# Editing a nanobody against bacterial histidyl-tRNA synthetase

Our surface is the side of a helix on bacterial histidyl-tRNA synthetase, together with a neighbouring strand and nearby loops. Small nonpolar and aromatic side chains fill its middle, and charged ones line its rim. A nanobody covers it with three binding loops, CDR1, CDR2 and CDR3, and a little of its framework.

The target, possibly a single domain of the enzyme: MASQQFEPPSGTRDFLAGDLRQRERVFAAAREVFERYGFEPLQTPAFERLETLTGKYGDEGDKLIFKILRRGEREATGEADLALRYDLTVPLARVVANHGSRLPTPYKRYAIGPVWRADRPGRGRFREFTLLAGSDGNQSPHVDSGFWPYREIPGP

The starting nanobody: QVQLVESGGGSVQAGGSLRLSCAASGVTDNILVMGWFRQAPGKQREFVAAIFLFAGFPYYADSVKGRFTITRDNAKNTMYLQMDSLKPEDTAVYYCNAISLDEDYKLRDYWGQGTQVTVSS

Predicted starting complex, target first:
């Protein structure tokens, strides 16, 4: 009767104070390193238009996008027009397209934040996890740092 | 404590290639960034390339983009700098650098002793 009723959804985690403080210190160090190299912070919305994400990750990746059901009269159709971001790279490309002429040249930026993928959960594999990403122009937005989606920065 | 040992320097004619290596040893679990800097005679040390290990992201100085490639072999704790299309102005002592997060969550810089690269006309 069951403690499972109060657990977060499969593939996600609660971070309590001790773990969260340690986690935040690691992220602060990463930000300081990026800033030393002249990179600027960027934050994008947790969700994007579905059409922005569709077709960017191949057939297998597209199946793993968490879609957000439309509200109101369209709800009964089962349609979605929004989705949780799958990485930090596609949102960055959207930012560059939307703000292009107002951004510095070169646009050196970093982002740290959660992404969501509907993978089957397992040891070290989560559906919600944090990416740390950087880019120094247009060539880096498409580099998936696959290394970081499944690995927190190690601590003692 | 991190120790860095560079290798792979030498002499080459313009247009040639060299590959530098930087082996890291000691307490390497918390290295956040590894990179290359260089110093030509009579000049200040300048940035060449870095790889942000926590992001898997390489970053290059404008003067070397398209010619140099930085990579990491995690299994060997070794960073490489592939230098192609070398020019006489690339002549310098090349230093390996690492930035580590210590037990007090403070950043620490470590440097190698340097390796000479000479590019002749």
């Amino acid at each position: 009767m069951a403690s499972q009723q109060f657990e977060p959804p499969s593939g996600t985690r609660d971070f309590l104070a001790g773990d969260l403080r340690q986690r935040e210190r690691v992220f602060a160090a990463a930000r300081e390193v990026f800033e030393r190299y002249g990179f600027e912070p960027l934050q994008t919305p947790a969700f994007e238009r579905l059409e922005t994400l569709t077709g960017k990750y191949g057939d297998e990746g597209d199946k793993l996008i968490f879609k957000i059901l439309r509200r109101g009269e369209r709800e009964a159709t089962g349609e979605a027009d929004l989705a949780l971001r799958y990485d930090l790279t596609v949102p960055l490309a959207r930012v560059v397209a939307n703000h292009g002429s107002r951004l510095p040249t070169p646009y050196k930026r970093y982002a740290i934040g959660p992404v969501w993928r509907a993978d089957r959960p397992g040891r070290g594999r989560f559906r919600e996890f944090t990416l740390l990403a950087g880019s120094d122009g247009n060539q880096s937005p498409h580099v998936d740092s696959g290394f970081w989606p499944y690995r927190e920065i190690p601590g003692p | 404590q991190v120790q860095l040992v560079e290798s792979g320097g030498g002499s080459v004619q313009a247009g040639g290639s060299l590959r530098l290596s930087c082996a890291a040893s000691g307490v390497t679990d918390n290295i956040l960034v590894m990179g290359w800097f260089r110093q030509a005679p009579g000049k200040q040390r300048e940035f060449v390339a870095a790889i942000f290990l926590f992001a898997g992201f390489p970053y290059y100085a404008d003067s070397v983009k398209g010619r140099f490639t930085i990579t990491r072999d995690n299994a060997k704790n070794t960073m490489y700098l592939q230098m192609d299309s070398l020019k006489p102005e690339d002549t310098a002592v090349y230093y390996c650098n690492a930035i580590s997060l210590d037990e007090d969550y403070k950043l620490r810089d470590y440097w190698g002793q340097g390796t000479q690269v000479t590019v002749s006309s």

Residues are numbered sequentially along each chain, without an antibody numbering scheme. All the structures come from models, and the effects on binding are predicted from them, not measured. Each trial edits the parent, meaning the best nanobody so far, so an edited residue always belongs to the binder.

Trial 1. We begin with Y59N and L107G. Tyr59, in CDR2, lies against the target's Tyr37, Phe39, Lys108 and Asp136 and hydrogen-bonds to that lysine. Leu107, in CDR3, rests on the target's Glu32, Val33 and Arg36. Predicted binding is far weaker. No reliable pose emerges, plausibly because two substantial packing side chains disappear at once.

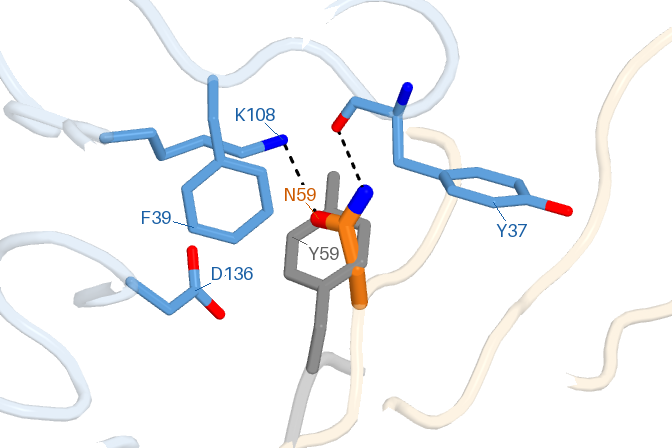
Y59N, with the old side chain gray, the new one orange, and target Tyr37, Phe39, Lys108 and Asp136 blue. The close-ups each come from a single predicted structure, whose polar contacts are dashed; the text goes by what most predictions agree on, which may be fewer bonds.

Trial 2. Now consider A55Y and L107Y. Ala55, in CDR2, just grazes the target's Phe34, Leu132 and Ala133, while Leu107 sits on the helix. The pair is expected to reduce affinity sharply. The variant cannot be placed with confidence, so we can only suspect that one or both rings are too bulky.

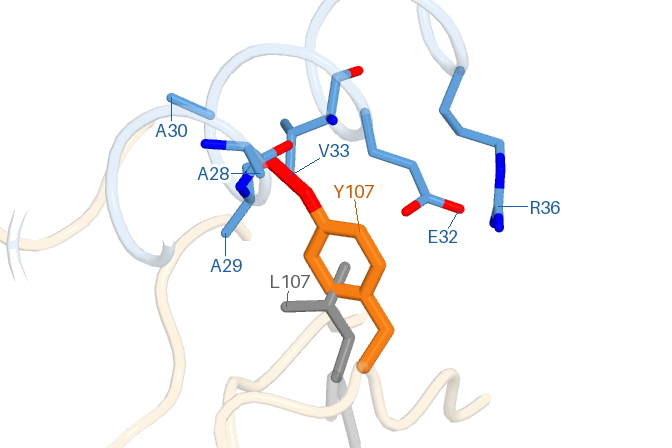
L107Y beside target Ala29, Glu32, Val33 and Arg36.

Trial 3. A50L and F54Y both fall in CDR2. Ala50 touches the target's Tyr37, and Phe54 nestles among target Ala30, Val33, Phe34, Leu132 and Trp148. This variant is predicted to bind far worse, and its pose is uncertain. Leucine may crowd the target's tyrosine, or the new hydroxyl may find no partner in greasy surroundings.

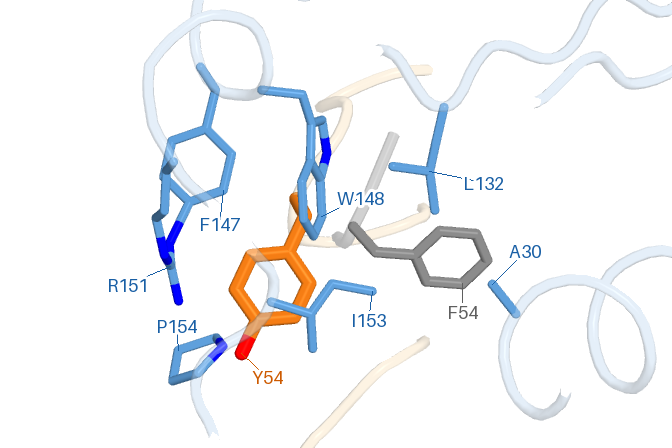
F54Y laid onto the parent's pose, near target Ala30, Leu132 and Trp148.

Trial 4. Next come V33F and A55I. The binder's Val33, in CDR1, meets the target's own Val33 and Tyr37, while Ala55 skims the strand. Predicted binding is much weaker. Phenylalanine keeps the same partners, and isoleucine reaches target Phe34, Leu132 and Val143. However, binder Ala50 loses target Tyr37, and binder Phe54 loses target Trp148. Added bulk may be propping the neighbours away.

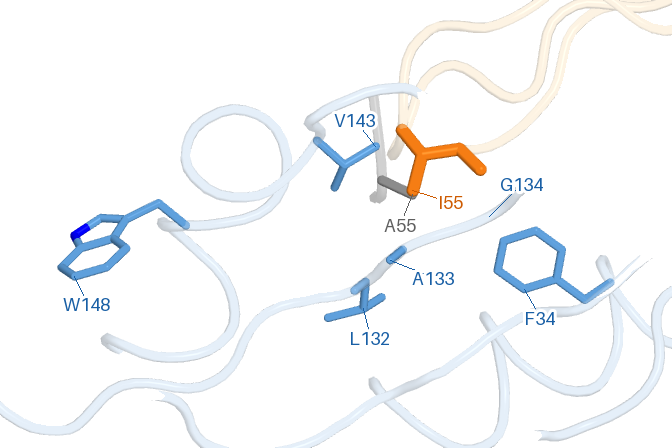
A55I with target Phe34, Leu132, Val143 and Trp148.

Trial 5. Here we combine D29I, A55I, F57Y and Y105Q. Asp29, in CDR1, has no steady contact, and Ala55 only light ones. Phe57, in CDR2, covers target Phe39, Gly134 and Ser135. Tyr105, in CDR3, leans on target Arg25 and hydrogen-bonds to target Gln22. The set is expected to reduce affinity greatly. Tyr57 gains hydrogen bonds to target Asp136, but the pose shifts, Gln105 lacks the old hydrogen bond, and binder Leu107 leaves target Val33. The new bonds apparently cannot repay those losses.

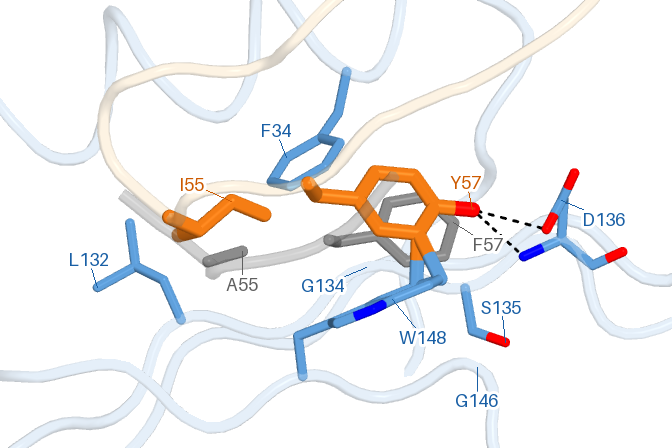
F57Y and A55I with target Phe34, Leu132, Gly134, Asp136 and Trp148.

Trial 6. Take F54V, F57S, Y59M and L107D. The three CDR2 rings span the target from Ala30 across to Asp136, and Leu107 lies beside target Glu32. The resulting nanobody is predicted to bind much worse. It finds no dependable pose. Probably too much nonpolar surface is gone, and aspartate could also repel the target's glutamate.

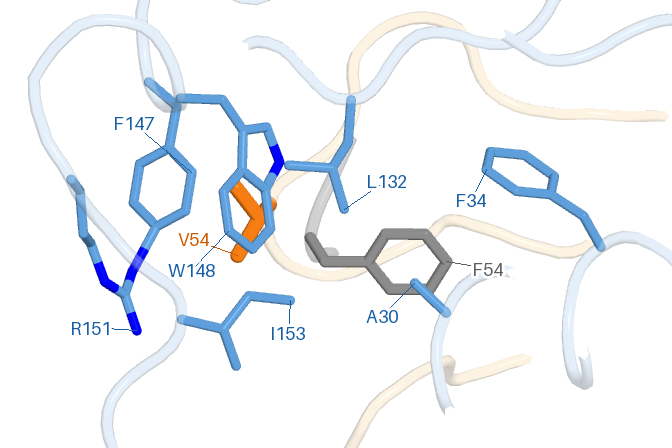
F54V overlaid on the parent's pose, with target Ala30, Phe34, Leu132 and Trp148.

Trial 7. What about Y105E with L107K? Tyr105 meets the target's Gln22 and Arg25, and Leu107 meets its Glu32, Val33 and Arg36. Predicted binding is far weaker, with no trustworthy pose. We might imagine new salt bridges here, but charges are costly to remove from water, and they may be poor substitutes for the original packing.

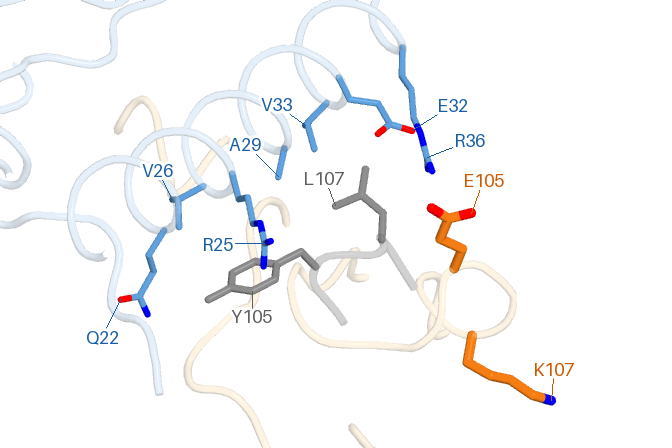
L107K and Y105E laid onto the parent's pose, along target Gln22, Arg25, Glu32 and Arg36.

Trial 8. Now we have G56N and P58S in CDR2, with S100A and L101I in CDR3. Gly56 brushes target Val143, Leu101 rests on target Ala29, and the other two make no steady contact. This variant is predicted to bind better, and it becomes the parent with all four edits. Asn56 grazes target Tyr150 and Ile101 keeps target Ala29, while binder Phe52 loses target Phe39. These contacts do not explain the gain; a change in loop shape is one possibility.

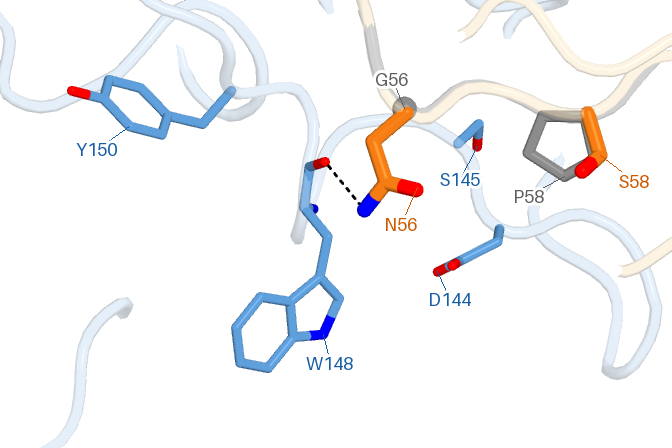
G56N and P58S near target Asp144, Ser145, Trp148 and Tyr150.

Trial 9. On this parent we try Y105R and L107I. Tyr105 now lies along target Gln22, Arg25 and Val26, keeping its hydrogen bond, and Leu107 covers target Glu32 and Val33. Predicted binding is weaker. Arg105 puts a positive charge close to target Arg25, Ile107 trades target Val33 for Ala29, and binder Val33 loses target Tyr37. Repulsion and altered packing may both contribute.

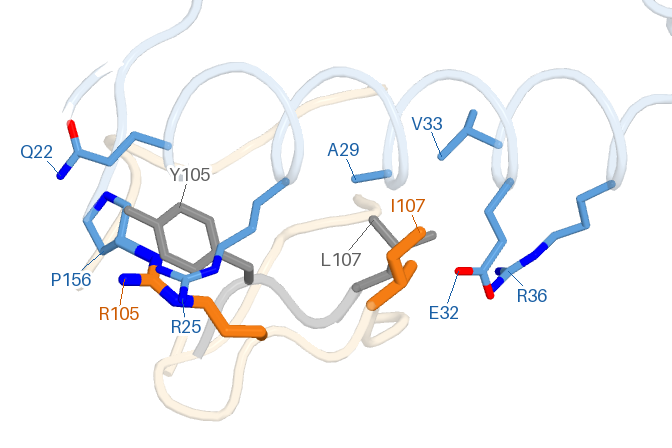
L107I and Y105R with target Gln22, Arg25, Ala29, Glu32 and Val33.

Trial 10. V33T, F54V, Y59L and L107Y involve all three loops. The binder's Val33, Phe54 and Leu107 all touch the target's Val33, while Tyr59 hydrogen-bonds to target Lys108. Together the edits are expected to reduce affinity severely. Without a credible pose we cannot single one out, though disturbing the nonpolar centre from several sides is a likely cause.

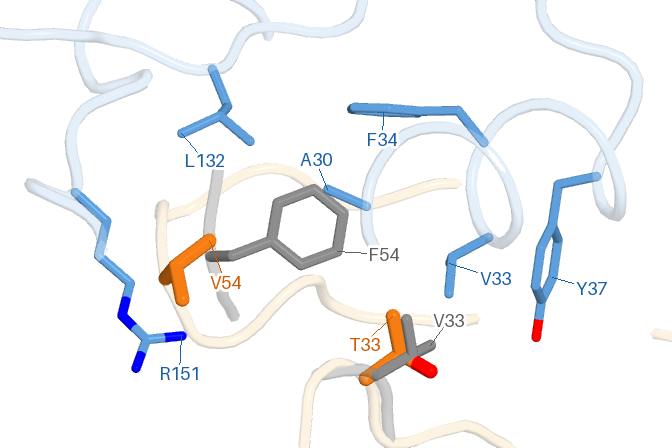
F54V and V33T superimposed on the parent's pose, with target Ala30, Val33, Tyr37 and Leu132.

Trial 11. Consider F54I and S58L. Phe54 contacts the target's Ala30, Val33, Phe34 and Leu132, whereas Ser58 has no steady partner. The pair is expected to enhance affinity, and both edits pass into the parent. Ile54 keeps target Ala30 and Leu132, and Leu58 still has no partner. Elsewhere, binder Leu32 gains target Val33, and binder Ala55 settles against target Phe34. A more compact hydrophobe at 54 may let its neighbours approach, although Leu58 could contribute indirectly.

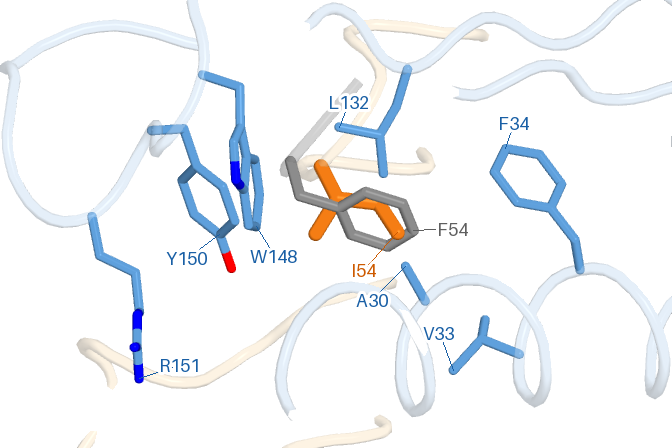
F54I among target Ala30, Val33, Phe34 and Leu132.

Trial 12. Next are L32M and R108N. Leu32, in CDR1, touches target Ala29 and Val33; Arg108, in CDR3, makes no lasting contact. Predicted binding is about the same, so the parent stays. Met32 additionally reaches target Ala30 and Trp148, binder Phe52 regains target Phe39, and binder Ile54 picks up target Phe34. Notice that extra contacts need not improve a prediction; perhaps ordering the flexible methionine offsets them.

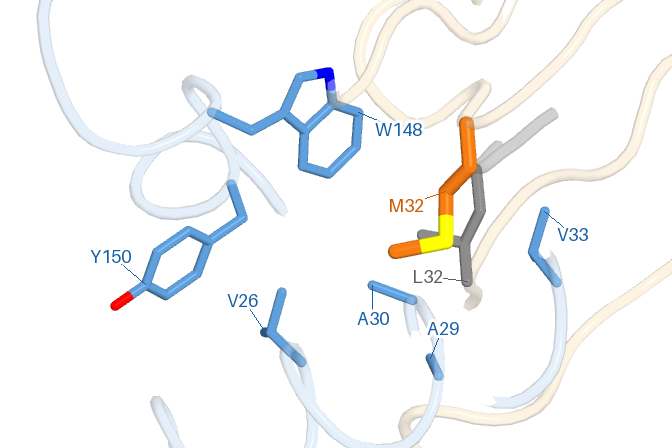
L32M with target Ala29, Ala30, Val33 and Trp148.

Trial 13. I99R and Y105H both sit in CDR3. Ile99 lightly touches the target's Val33, Arg36 and Tyr37, and Tyr105 engages its Gln22, Arg25 and Val26. The variant is predicted to bind far worse. Arg99 lands near target Arg36, His105 retains only target Arg25, and binder Leu107 loses target Ala29 and Arg36. Like charges and a missing hydrogen bond probably loosen the loop's hold.

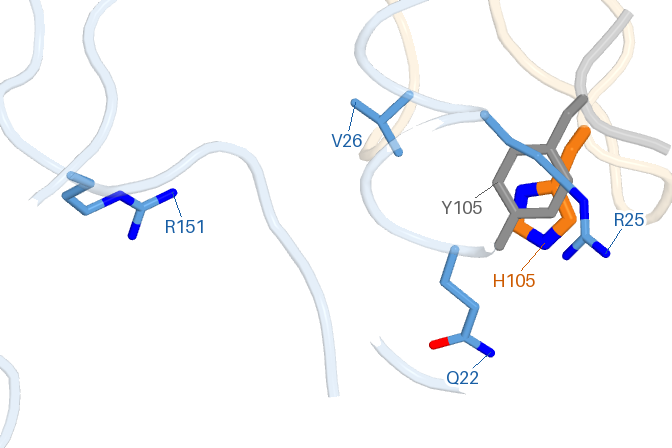
Y105H beside target Gln22, Arg25 and Val26.

Trial 14. We turn to I31D, L32V, I101T and L107I. Ile31, in CDR1, has no steady contact. The other three converge on target Ala29, with Leu107 also spanning target Glu32, Val33 and Arg36. Here predicted binding is much weaker. Val32 loses the alanine, Thr101 hardly reaches it, and Ile107 gives up target Val33 and Arg36. Although binder Ile99 gains target Val33, the new side chains seem to cover the helix less well.

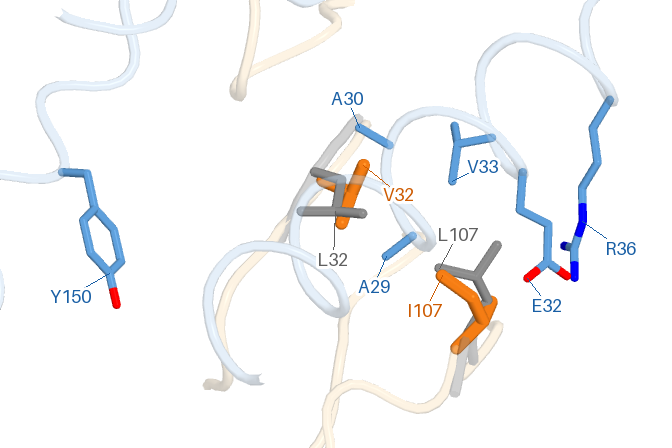
L107I and L32V with target Ala29, Glu32, Val33 and Arg36.

Trial 15. Now take I54V, A55T, F57S and L107V. Ile54 and Ala55 share target Leu132, Phe57 covers target Phe34, Phe39, Gly134 and Ser135, and Leu107 lies along the helix. These edits are expected to reduce affinity greatly. Ser57 has no steady contact, and the other three each lose some packing. The pose moves, and binder Tyr59 loses target Tyr37 and its hydrogen bond to target Lys108. The likely problem is an underfilled interface.

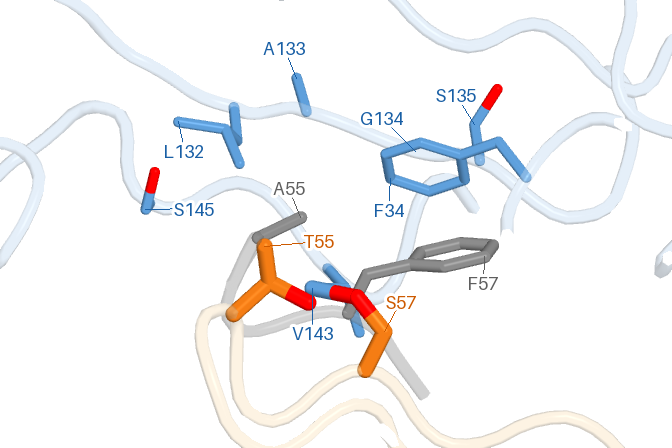
F57S and A55T with target Phe34, Leu132, Gly134 and Ser135.

Trial 16. This trial brings F52G, F57D, Y105P and L107R. Phe52, in CDR2, presses against target Val33, Phe34 and Tyr37, Phe57 covers the strand, and Tyr105 and Leu107 follow the helix. The nanobody is predicted to bind much worse. No convincing pose appears, presumably because three rings are lost and charges replace nonpolar packing.

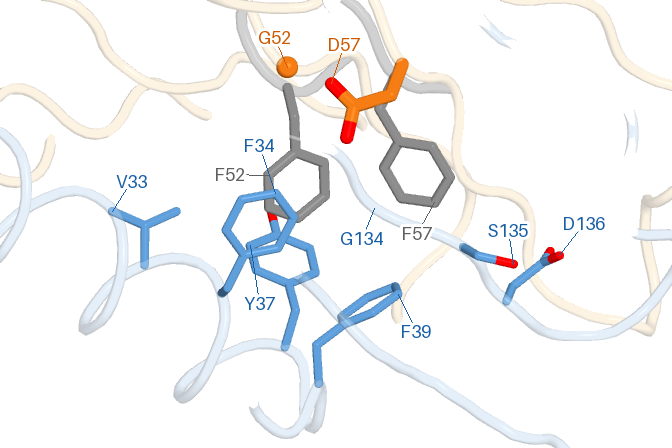
F57D and F52G laid onto the parent's pose, with target Phe34, Tyr37, Phe39 and Asp136.

Trial 17. Consider N30G and D104N. Asn30, in CDR1, has no steady partner, while Asp104, in CDR3, has a backbone hydrogen bond with target Arg25. Predicted binding is essentially unchanged, and we keep the parent. The pose shifts and neither new residue holds a contact, which suggests that this hydrogen bond is dispensable or compensated for.

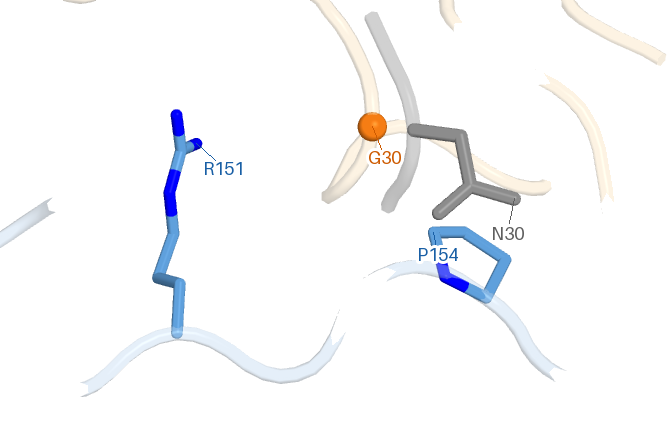
N30G with target Arg151 and Pro154.

The best design overall is the one from trial 11. It carries F54I, G56N, P58L, S100A and L101I, with position 58 passing through serine on the way. Its modelled interface is confident, and its predicted binding is far stronger than that of the starting nanobody.

Its sequence: QVQLVESGGGSVQAGGSLRLSCAASGVTDNILVMGWFRQAPGKQREFVAAIFLIANFLYYADSVKGRFTITRDNAKNTMYLQMDSLKPEDTAVYYCNAIAIDEDYKLRDYWGQGTQVTVSS

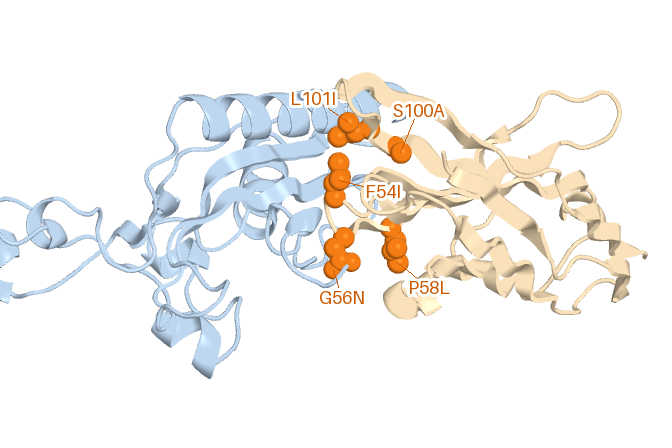
The whole final complex, with the target pale blue, the binder pale orange, and side chains that differ from the start as orange spheres.

So what does this target want? The predictions favor closely fitted nonpolar packing, though every trial combines edits, so preferences at single positions remain inferences. In CDR2, they favor the rings of Phe52, Phe57 and Tyr59 over the target's Phe34, Tyr37 and Phe39, with small alanines at binder positions 50 and 55 and a compact Val33 nearby in CDR1. At binder position 54, isoleucine appears to suit, while valine and tyrosine occur only in variants predicted to bind far worse.

Along the target's helix, the predictions favor a binder with leucine or methionine at 32, isoleucine or leucine at 101, tyrosine at 105 and leucine at 107. Every variant replacing either of those last two fares worse, even with isoleucine at 107. At the rim, the best design keeps hydrogen bonds from Tyr59 to target Lys108 and from Tyr105 to target Gln22. It also keeps salt bridges, which no edit tests, from Lys65 to target Asp136 and from Asp109 to target Arg36.

The predictions argue against enlarging the small central residues, swapping large packing side chains for small or charged ones, and placing arginine beside the target's Arg25 or Arg36. They favor modest changes of shape that keep the centre nonpolar, with more freedom at positions that make little contact.